Scientist: One arginine on the target meets both helices of the starting minibinder, touching two aromatic rings and a glutamate. The target is the ATP-dependent RNA helicase HrpB C-terminal domain-containing protein, from bacteria.

Target sequence: MGRRVAIDYSGETPGIALRLQEMFGVTRHPTVGGQPLQVTLLSPAQRPVQVTMDIPGFWASSYGDVRKDMRGRYPRHPWPEDPTVADPTLRAKPRGT

Starting binder: QKKFYKRIMRINKKNYMKNMRRIIRKLRQGGISQARLARIIRQMKKNFRKFMKKMKKMMKEEQ

Predicted starting complex, target first:
């Protein structure tokens, strides 16, 4: 990913917000100063979908349910069954995918 | 739109306790102090409640 995501320090917990597809391929939860960041995952339309401090846990638990909903709402967007091996820069793929 | 927010809230609520237990286990394995762990747990609970309130508010505003 070539874009920087600013860390929000205004709350009690440092946090970031980014679209769900930008976290594809991430298997370790981001930290700052040894503290897990609060990650707010957004839909392609940038609406909140999940807040978590455990990205691997989200992949193993809620992602399947989120994926089913996202596939129905954003069918042109790639929603890999196993997000841990997906390219985090993936966007909607128009090429017959 | 209201169906989207309802479904997202249901998914988050369904897996909340499981996710909480997983991160607690990982942090304990990493050697976190009990005091710092308790603070993180309180933060996670507060953040979850704020997220659910935000989702309910966004659902009402999408009417």
């Amino acid at each position: 990913m070539g874009r920087r995501v600013a860390i929000d320090y205004s709350g009690e917990t440092p946090g970031i917000a980014l679209r769900l597809q930008e976290m594809f391929g991430v298997t370790r939860h981001p930290t700052v100063g040894g503290q897990p960041l609060q990650v707010t995952l957004l839909s392609p339309a940038q609406r909140p979908v999940q807040v978590t401090m455990d990205i691997p846990g989200f992949w193993a638990s809620s992602y399947g349910d989120v994926r089913k909903d996202m596939r129905g709402r954003y069918p042109r967007h790639p929603w890999p069954e196993d997000p841990t091996v997906a390219d985090p820069t993936l966007r909607a793929k128009p090429r017959g995918t | 739109q209201k169906k989207f927010y309802k479904r997202i809230m249901r998914i988050n609520k369904k897996n909340y306790m499981k996710n909480m237990r997983r991160i607690i286990r990982k942090l304990r394995q990493g050697g976190i102090s009990q005091a710092r762990l308790a603070r993180i747990i309180r933060q996670m609970k507060k953040n979850f409640r704020k997220f659910m309130k935000k989702m309910k508010k966004m659902m009402k505003e999408e009417q």

How do they fit together?

Colleague: That arginine is Arg47. The binder's first helix runs from there past the target's Met70, Val49 and Ser62 to Asp54. Its second helix covers the target's Pro48 to Met53 and reaches Gln38 and Glu12. All structures and binding effects here are computed, and would take experiments to confirm.

Scientist: The first trial puts phenylalanine in place of Ile23, which rests against the target's Met53 and Asp54, and glutamine in place of Asn47, which hydrogen-bonds to its Gln38. Tell me whether that affects binding.

Colleague: It seems to: predicted binding improves, and this becomes the current lead. Both positions keep their partners, and Gln47 also reaches the target's Met53, though a few first-helix contacts disappear. The larger side chains may cover that methionine better, but neither can be credited alone.

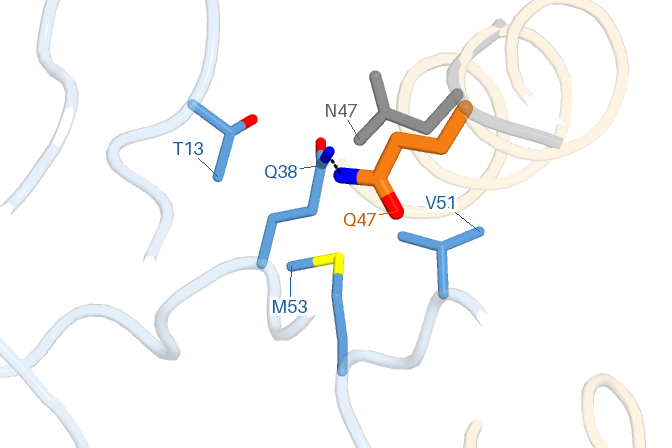
Glutamine (orange) in place of Asn47 (gray), with target residues Gln38, Val51 and Met53 in blue. Here and below, any dashes link polar atoms that lie close in one sampled model; some don't hold up in repeat predictions, and the text doesn't count them.

Scientist: The binder's Phe4 lies against the target's Arg47, Met70 and Arg73. Is binding lost or gained with arginine in place of Phe4?

Colleague: Predicted binding declines sharply, so the lead stands. No reliable bound arrangement emerges, which leaves no new contacts to read. A positive charge between two target arginines is probably repelled.

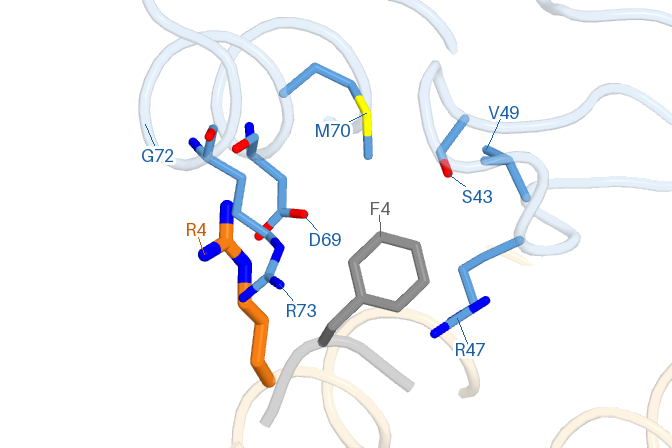
Arginine in place of Phe4, overlaid on the lead's pose beside target Arg47, Met70 and Arg73.

Scientist: What happens if we go with tyrosine in place of Asn19, which hydrogen-bonds to the target's Ser61, and valine in place of Met58, which touches its Pro48?

Colleague: Binding is predicted to get much weaker, with no dependable placement, and both are dropped. Tyrosine may crowd a small polar site, or valine may fall short of the proline.

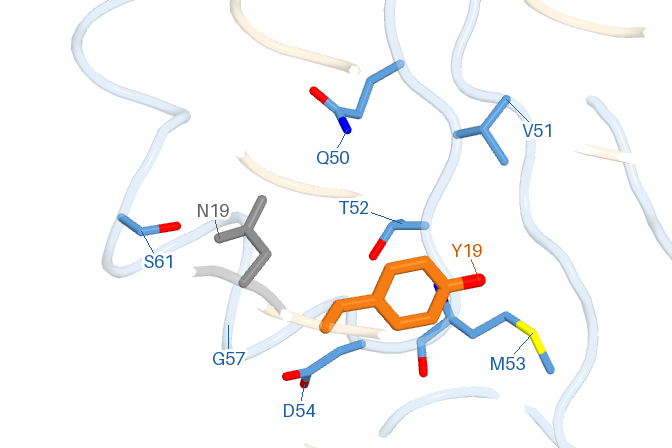
Tyrosine in place of Asn19, near target Met53, Gly57 and Ser61.

Scientist: Take phenylalanine in place of Tyr5 and methionine in place of Asn15. The old residues hydrogen-bond to the target's Arg47 and Ser62, respectively. Is binding up, down or flat?

Colleague: Far down in the prediction, so the lead is unchanged. The complex is too uncertain to inspect, though both substitutions remove hydrogen-bonding groups, which could matter.

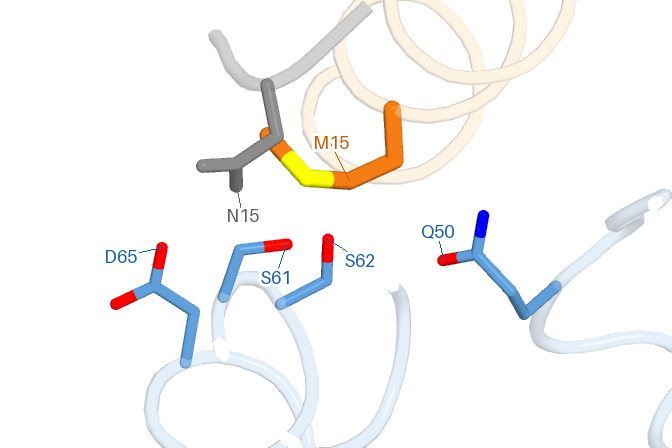
Methionine in place of Asn15, near target Ser61, Ser62 and Asp65.

Scientist: Tell me whether binding changes with glutamate in place of Phe4, beside the target's Met70 and two arginines, plus valine in place of Ile8, which contacts its Val49.

Colleague: It seems to: modelled binding weakens greatly, with no clear docking, and neither is kept. A complementary charge may not make up for the ring's packing, although the shorter valine could also be responsible.

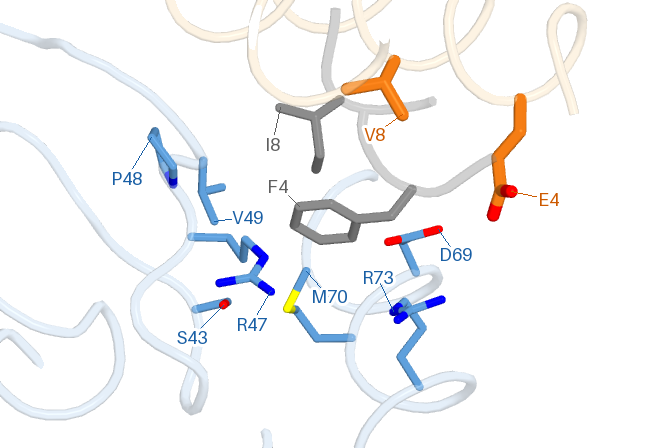
Glutamate in place of Phe4 and valine in place of Ile8, overlaid on the lead's pose near target Arg47, Val49 and Met70.

Scientist: The binder's Asn12 hydrogen-bonds to the target's Val49 backbone, and its Glu62 forms a salt bridge with target Arg47. Is binding lost or gained with methionine in place of Asn12 and lysine in place of Glu62?

Colleague: It is expected to decline steeply, so we keep the lead. No trustworthy structure results. Methionine cannot reproduce the amide's bond, and lysine could repel the arginine, so either might contribute.

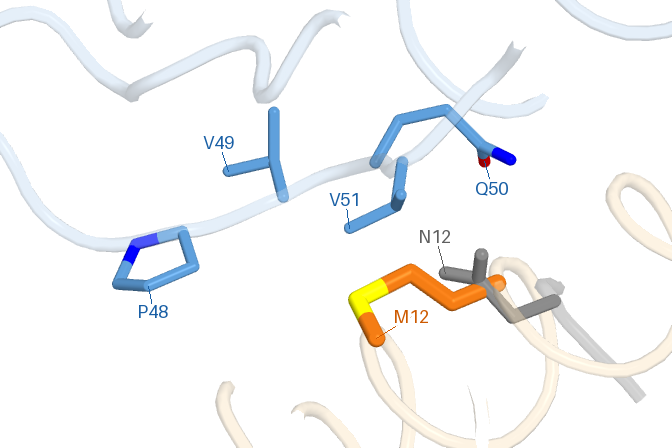
Methionine in place of Asn12, near target Val49, Gln50 and Val51.

Scientist: What happens with histidine in place of Asn15, the partner of target Ser62, and glutamine in place of Phe23, which covers target Met53 and Asp54?

Colleague: Predicted binding gets weaker, and the lead stays. His15 shifts to the target's Thr52 and Phe58, while Gln23 hydrogen-bonds to its Met53 backbone. The binder's Asn19 also loses its bond to target Ser61. The new contacts apparently fail to repay the lost packing and serine bonds.

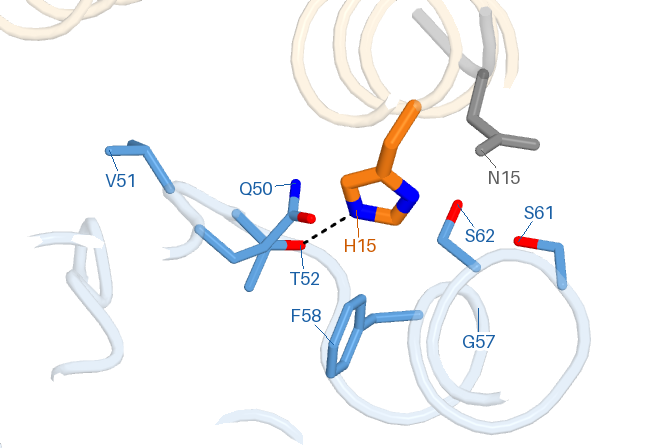
Histidine in place of Asn15, near target Thr52, Phe58 and Ser62.

Scientist: Up, down or flat for tyrosine in place of Phe4, the ring against the target's Arg47, Met70 and Arg73?

Colleague: Up, as computed, making this the current lead. Tyr4 keeps that packing and adds hydrogen bonds to the backbone of target Arg47 and Pro48. The hydroxyl likely anchors the ring, outweighing the loss of the polar links that the binder's Tyr5 and Glu62 make to that arginine.

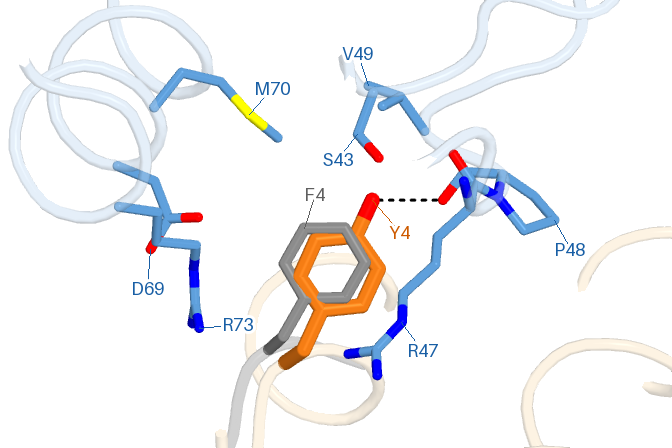
Tyrosine in place of Phe4, near target Arg47, Pro48, Met70 and Arg73.

Scientist: Next is proline in place of Gln47, which contacts the target's Gln38, Val51 and Met53, with lysine in place of Met58, next to its Pro48. Tell me whether that matters.

Colleague: It seems to: predicted binding weakens severely, the placement is unresolved, and both are set aside. Proline may disrupt the second helix, while lysine brings charge to a nonpolar contact.

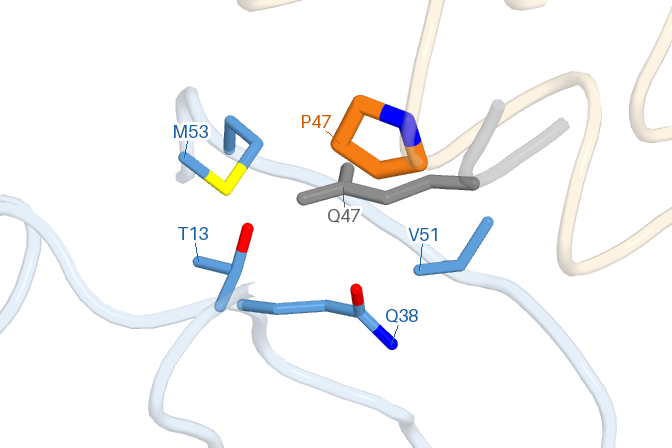
Proline in place of Gln47, near target Gln38, Val51 and Met53.

Scientist: Is binding lost or gained with isoleucine in place of Tyr4 and histidine in place of Asn12? Both old residues bond to target backbone, the tyrosine at Arg47 and Pro48, the asparagine at Val49.

Colleague: Modelled binding falls a long way, without a convincing complex, so the lead holds. Isoleucine has neither ring nor hydroxyl, a plausible cause, but this trial cannot separate the substitutions.

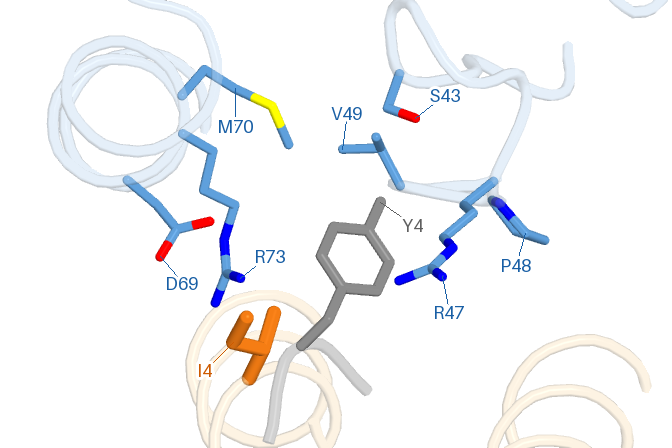
Isoleucine in place of Tyr4, overlaid on the lead's pose near target Arg47, Pro48 and Met70.

Scientist: What happens with tryptophan in place of Gln1, which only grazes the target's Arg47 from the binder's tip, and glutamine in place of Met55, which sits against target Pro48?

Colleague: Binding is predicted to get far weaker, and neither is retained. The geometry is uncertain, but glutamine may suit the nonpolar proline poorly, or the bulky tryptophan may interfere near the arginine.

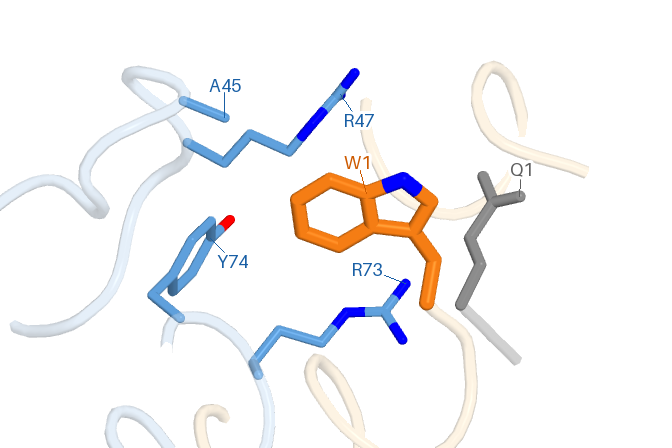
Tryptophan in place of Gln1, near target Arg47, Arg73 and Tyr74.

Scientist: Consider leucine in place of Asn12, which meets the target's Val49 and Gln50, and histidine in place of Phe23, over its Met53 and Asp54. Up, down or flat?

Colleague: Down heavily in the prediction, with no settled binding mode, so the lead remains. Leucine's side chain cannot hydrogen-bond, and histidine offers the methionine a more polar ring. Either could be costly.

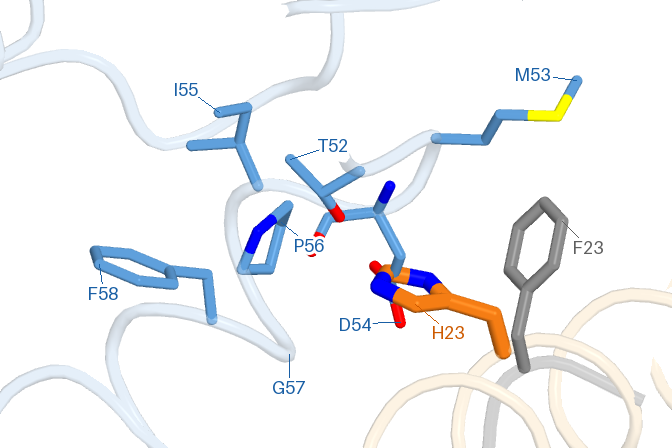
Histidine in place of Phe23, overlaid on the lead's pose near target Met53 and Asp54.

Scientist: Tell me whether serine in place of Gln1 and leucine in place of Gln43 affect binding. The first glutamine just brushes the target's Arg47, the second its Thr13 and Met53.

Colleague: They seem to: computed binding improves, and both join the current lead. Ser1 stays marginal, while Leu43 settles against the target's Glu12 and Thr13, and the binder's Lys46 stops packing against that glutamate. Leucine's added contact and helix preference may help, though serine could contribute too.

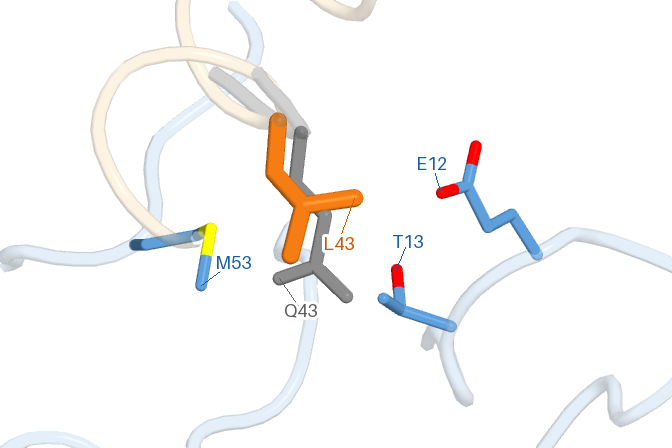
Leucine in place of Gln43, near target Glu12, Thr13 and Met53.

Scientist: Is binding lost or gained with lysine in place of that Leu43, beside target Glu12 and Thr13, and tyrosine in place of Phe51, which spans target Pro48 through Val51?

Colleague: Predicted binding declines greatly, and the lead is kept. There is no credible arrangement to examine. The extra hydroxyl might be buried without a partner, or lysine might pack less well than leucine.

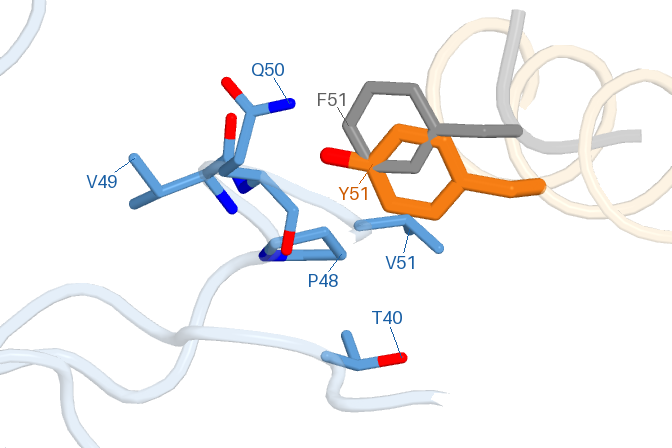
Tyrosine in place of Phe51, near target Pro48, Val49, Gln50 and Val51.

Scientist: What happens with glutamate in place of Tyr4, which engages the target's Arg47, Pro48, Met70 and Arg73, and tryptophan in place of Met55, also on that proline?

Colleague: Expected binding gets much weaker, with no well-defined complex, so neither carries forward. Removing the ring at binder position 4 again accompanies a large drop, though tryptophan may also be too bulky.

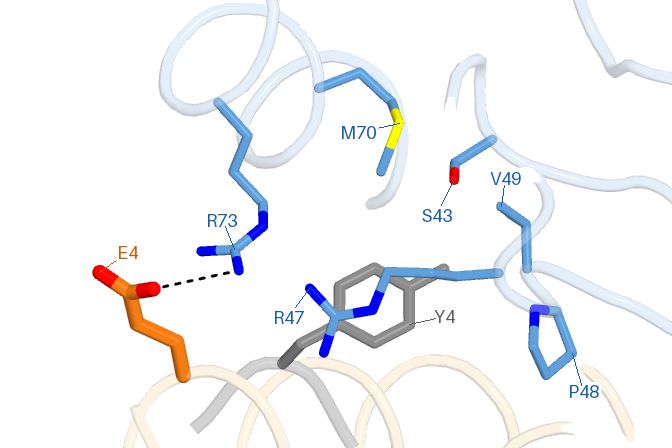
Glutamate in place of Tyr4, near target Arg47, Met70 and Arg73.

Scientist: Up, down or flat for histidine in place of Asn12, bonded to the target's Val49 backbone, with asparagine in place of Lys46, salt-bridged to the target's Glu12?

Colleague: Roughly flat, as modelled, so the lead stays. His12 gives up the backbone bond and leans on target Gln50 and Val51, while Asn46 hardly reaches the glutamate. Target Ser62 now bonds to the binder's Asn15 instead of Asn19. Neither replaced residue appears indispensable, which suggests that isoleucine is the larger problem in the earlier pairing with His12.

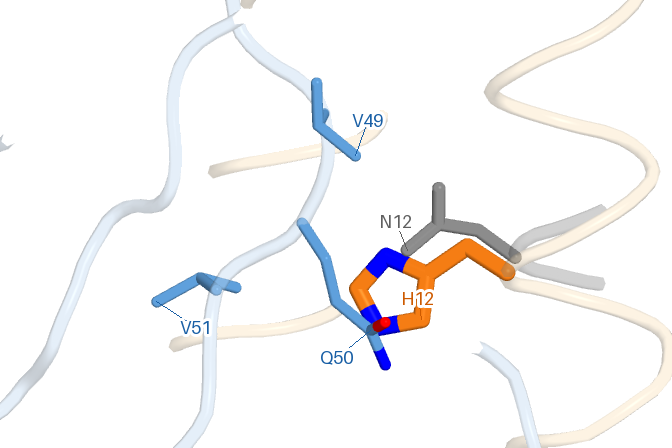
Histidine in place of Asn12, near target Val49, Gln50 and Val51.

Scientist: Tell me whether binding shifts with tyrosine in place of Phe23, on target Met53 and Asp54, and valine in place of Leu43, on target Glu12 and Thr13.

Colleague: It doesn't appear to in the prediction, and the lead is unchanged. Tyr23 keeps only the aspartate contact, and Val43 makes just glancing ones. The contacts don't explain why thinner packing costs so little.

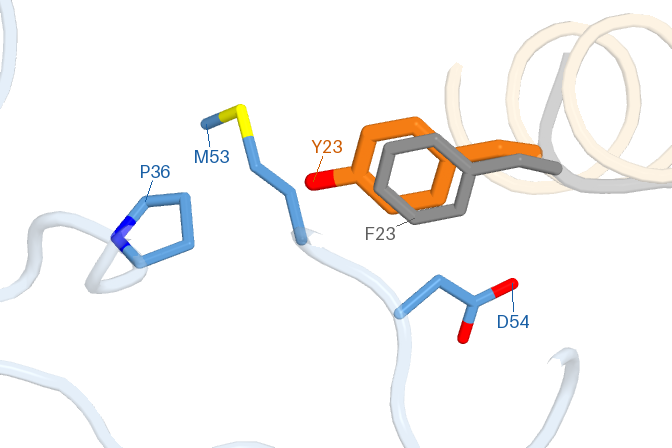
Tyrosine in place of Phe23, near target Pro36, Met53 and Asp54.

Scientist: Is binding lost or gained with isoleucine in place of Met9, which has no consistent target contact, and glycine in place of Arg22, which skims the target's Gly57 and Ala60?

Colleague: It's gained, by prediction, and this becomes the current lead. Neither new residue holds a contact with the target, and the binder's Met58 leaves target Pro48, so the interface offers no clear explanation.

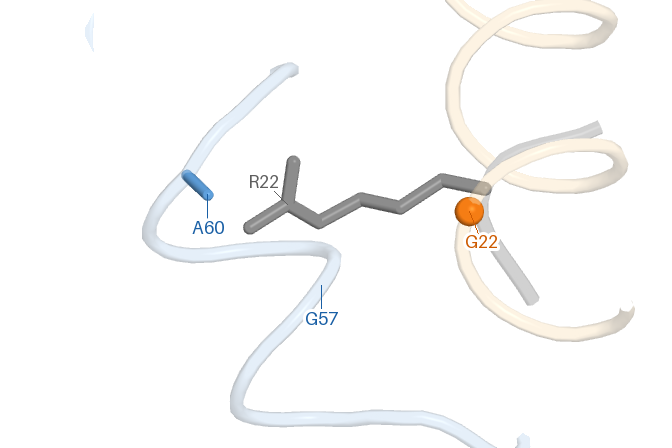
Glycine in place of Arg22, near target Gly57 and Ala60.

Scientist: Which design comes out best overall?

Colleague: That one, carrying Ser1, Tyr4, Ile9, Gly22, Phe23, Leu43 and Gln47. It is predicted to bind far better than the start, with a confidently modelled interface.

Final binder: SKKYYKRIIRINKKNYMKNMRGFIRKLRQGGISQARLARIIRLMKKQFRKFMKKMKKMMKEEQ

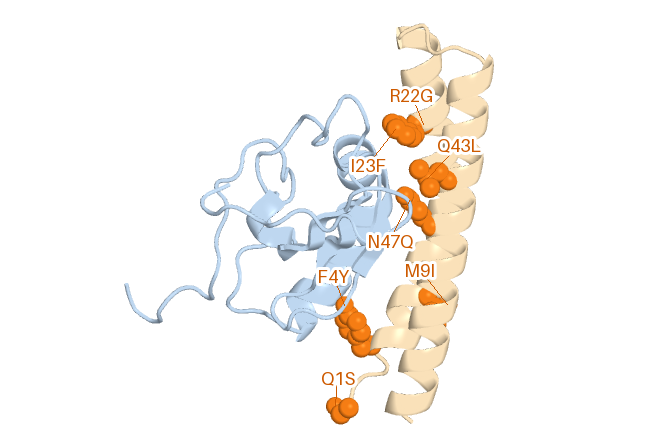
The final complex, with the target pale blue, the binder pale orange and side chains that differ from the start as orange spheres.

Scientist: So what does this target want from a binder?

Colleague: Most clearly, the predictions favor an aromatic ring at binder position 4, against the target's Arg47, Met70 and Arg73. Tyrosine does best, probably because it also bonds to the backbone. Only this position is varied alone, so the other lessons are less certain.

The favored designs keep nonpolar Ile8, Phe51 and Met55 along the target's Pro48 to Val51, and surround its Met53 with Phe23, Met44 and Gln47, the last also bonding to target Gln38. Small polar Asn15 and Asn19 face the target's serines. The binder's Arg7, Lys14 and Lys26 pair with target aspartates, though they go untested, and its Glu62 pairs with target Arg47. There appears to be room in the binder for histidine at 12, tyrosine at 23, valine at 43 and asparagine at 46.

The predictions argue against a charged or nonaromatic residue at binder position 4. More tentatively, they disfavor methionine or leucine at 12, bulkier residues at 15 and 19, glutamine or histidine at 23, proline within the second helix, added polarity at 51 and 55, and a positive charge facing the target's Arg47.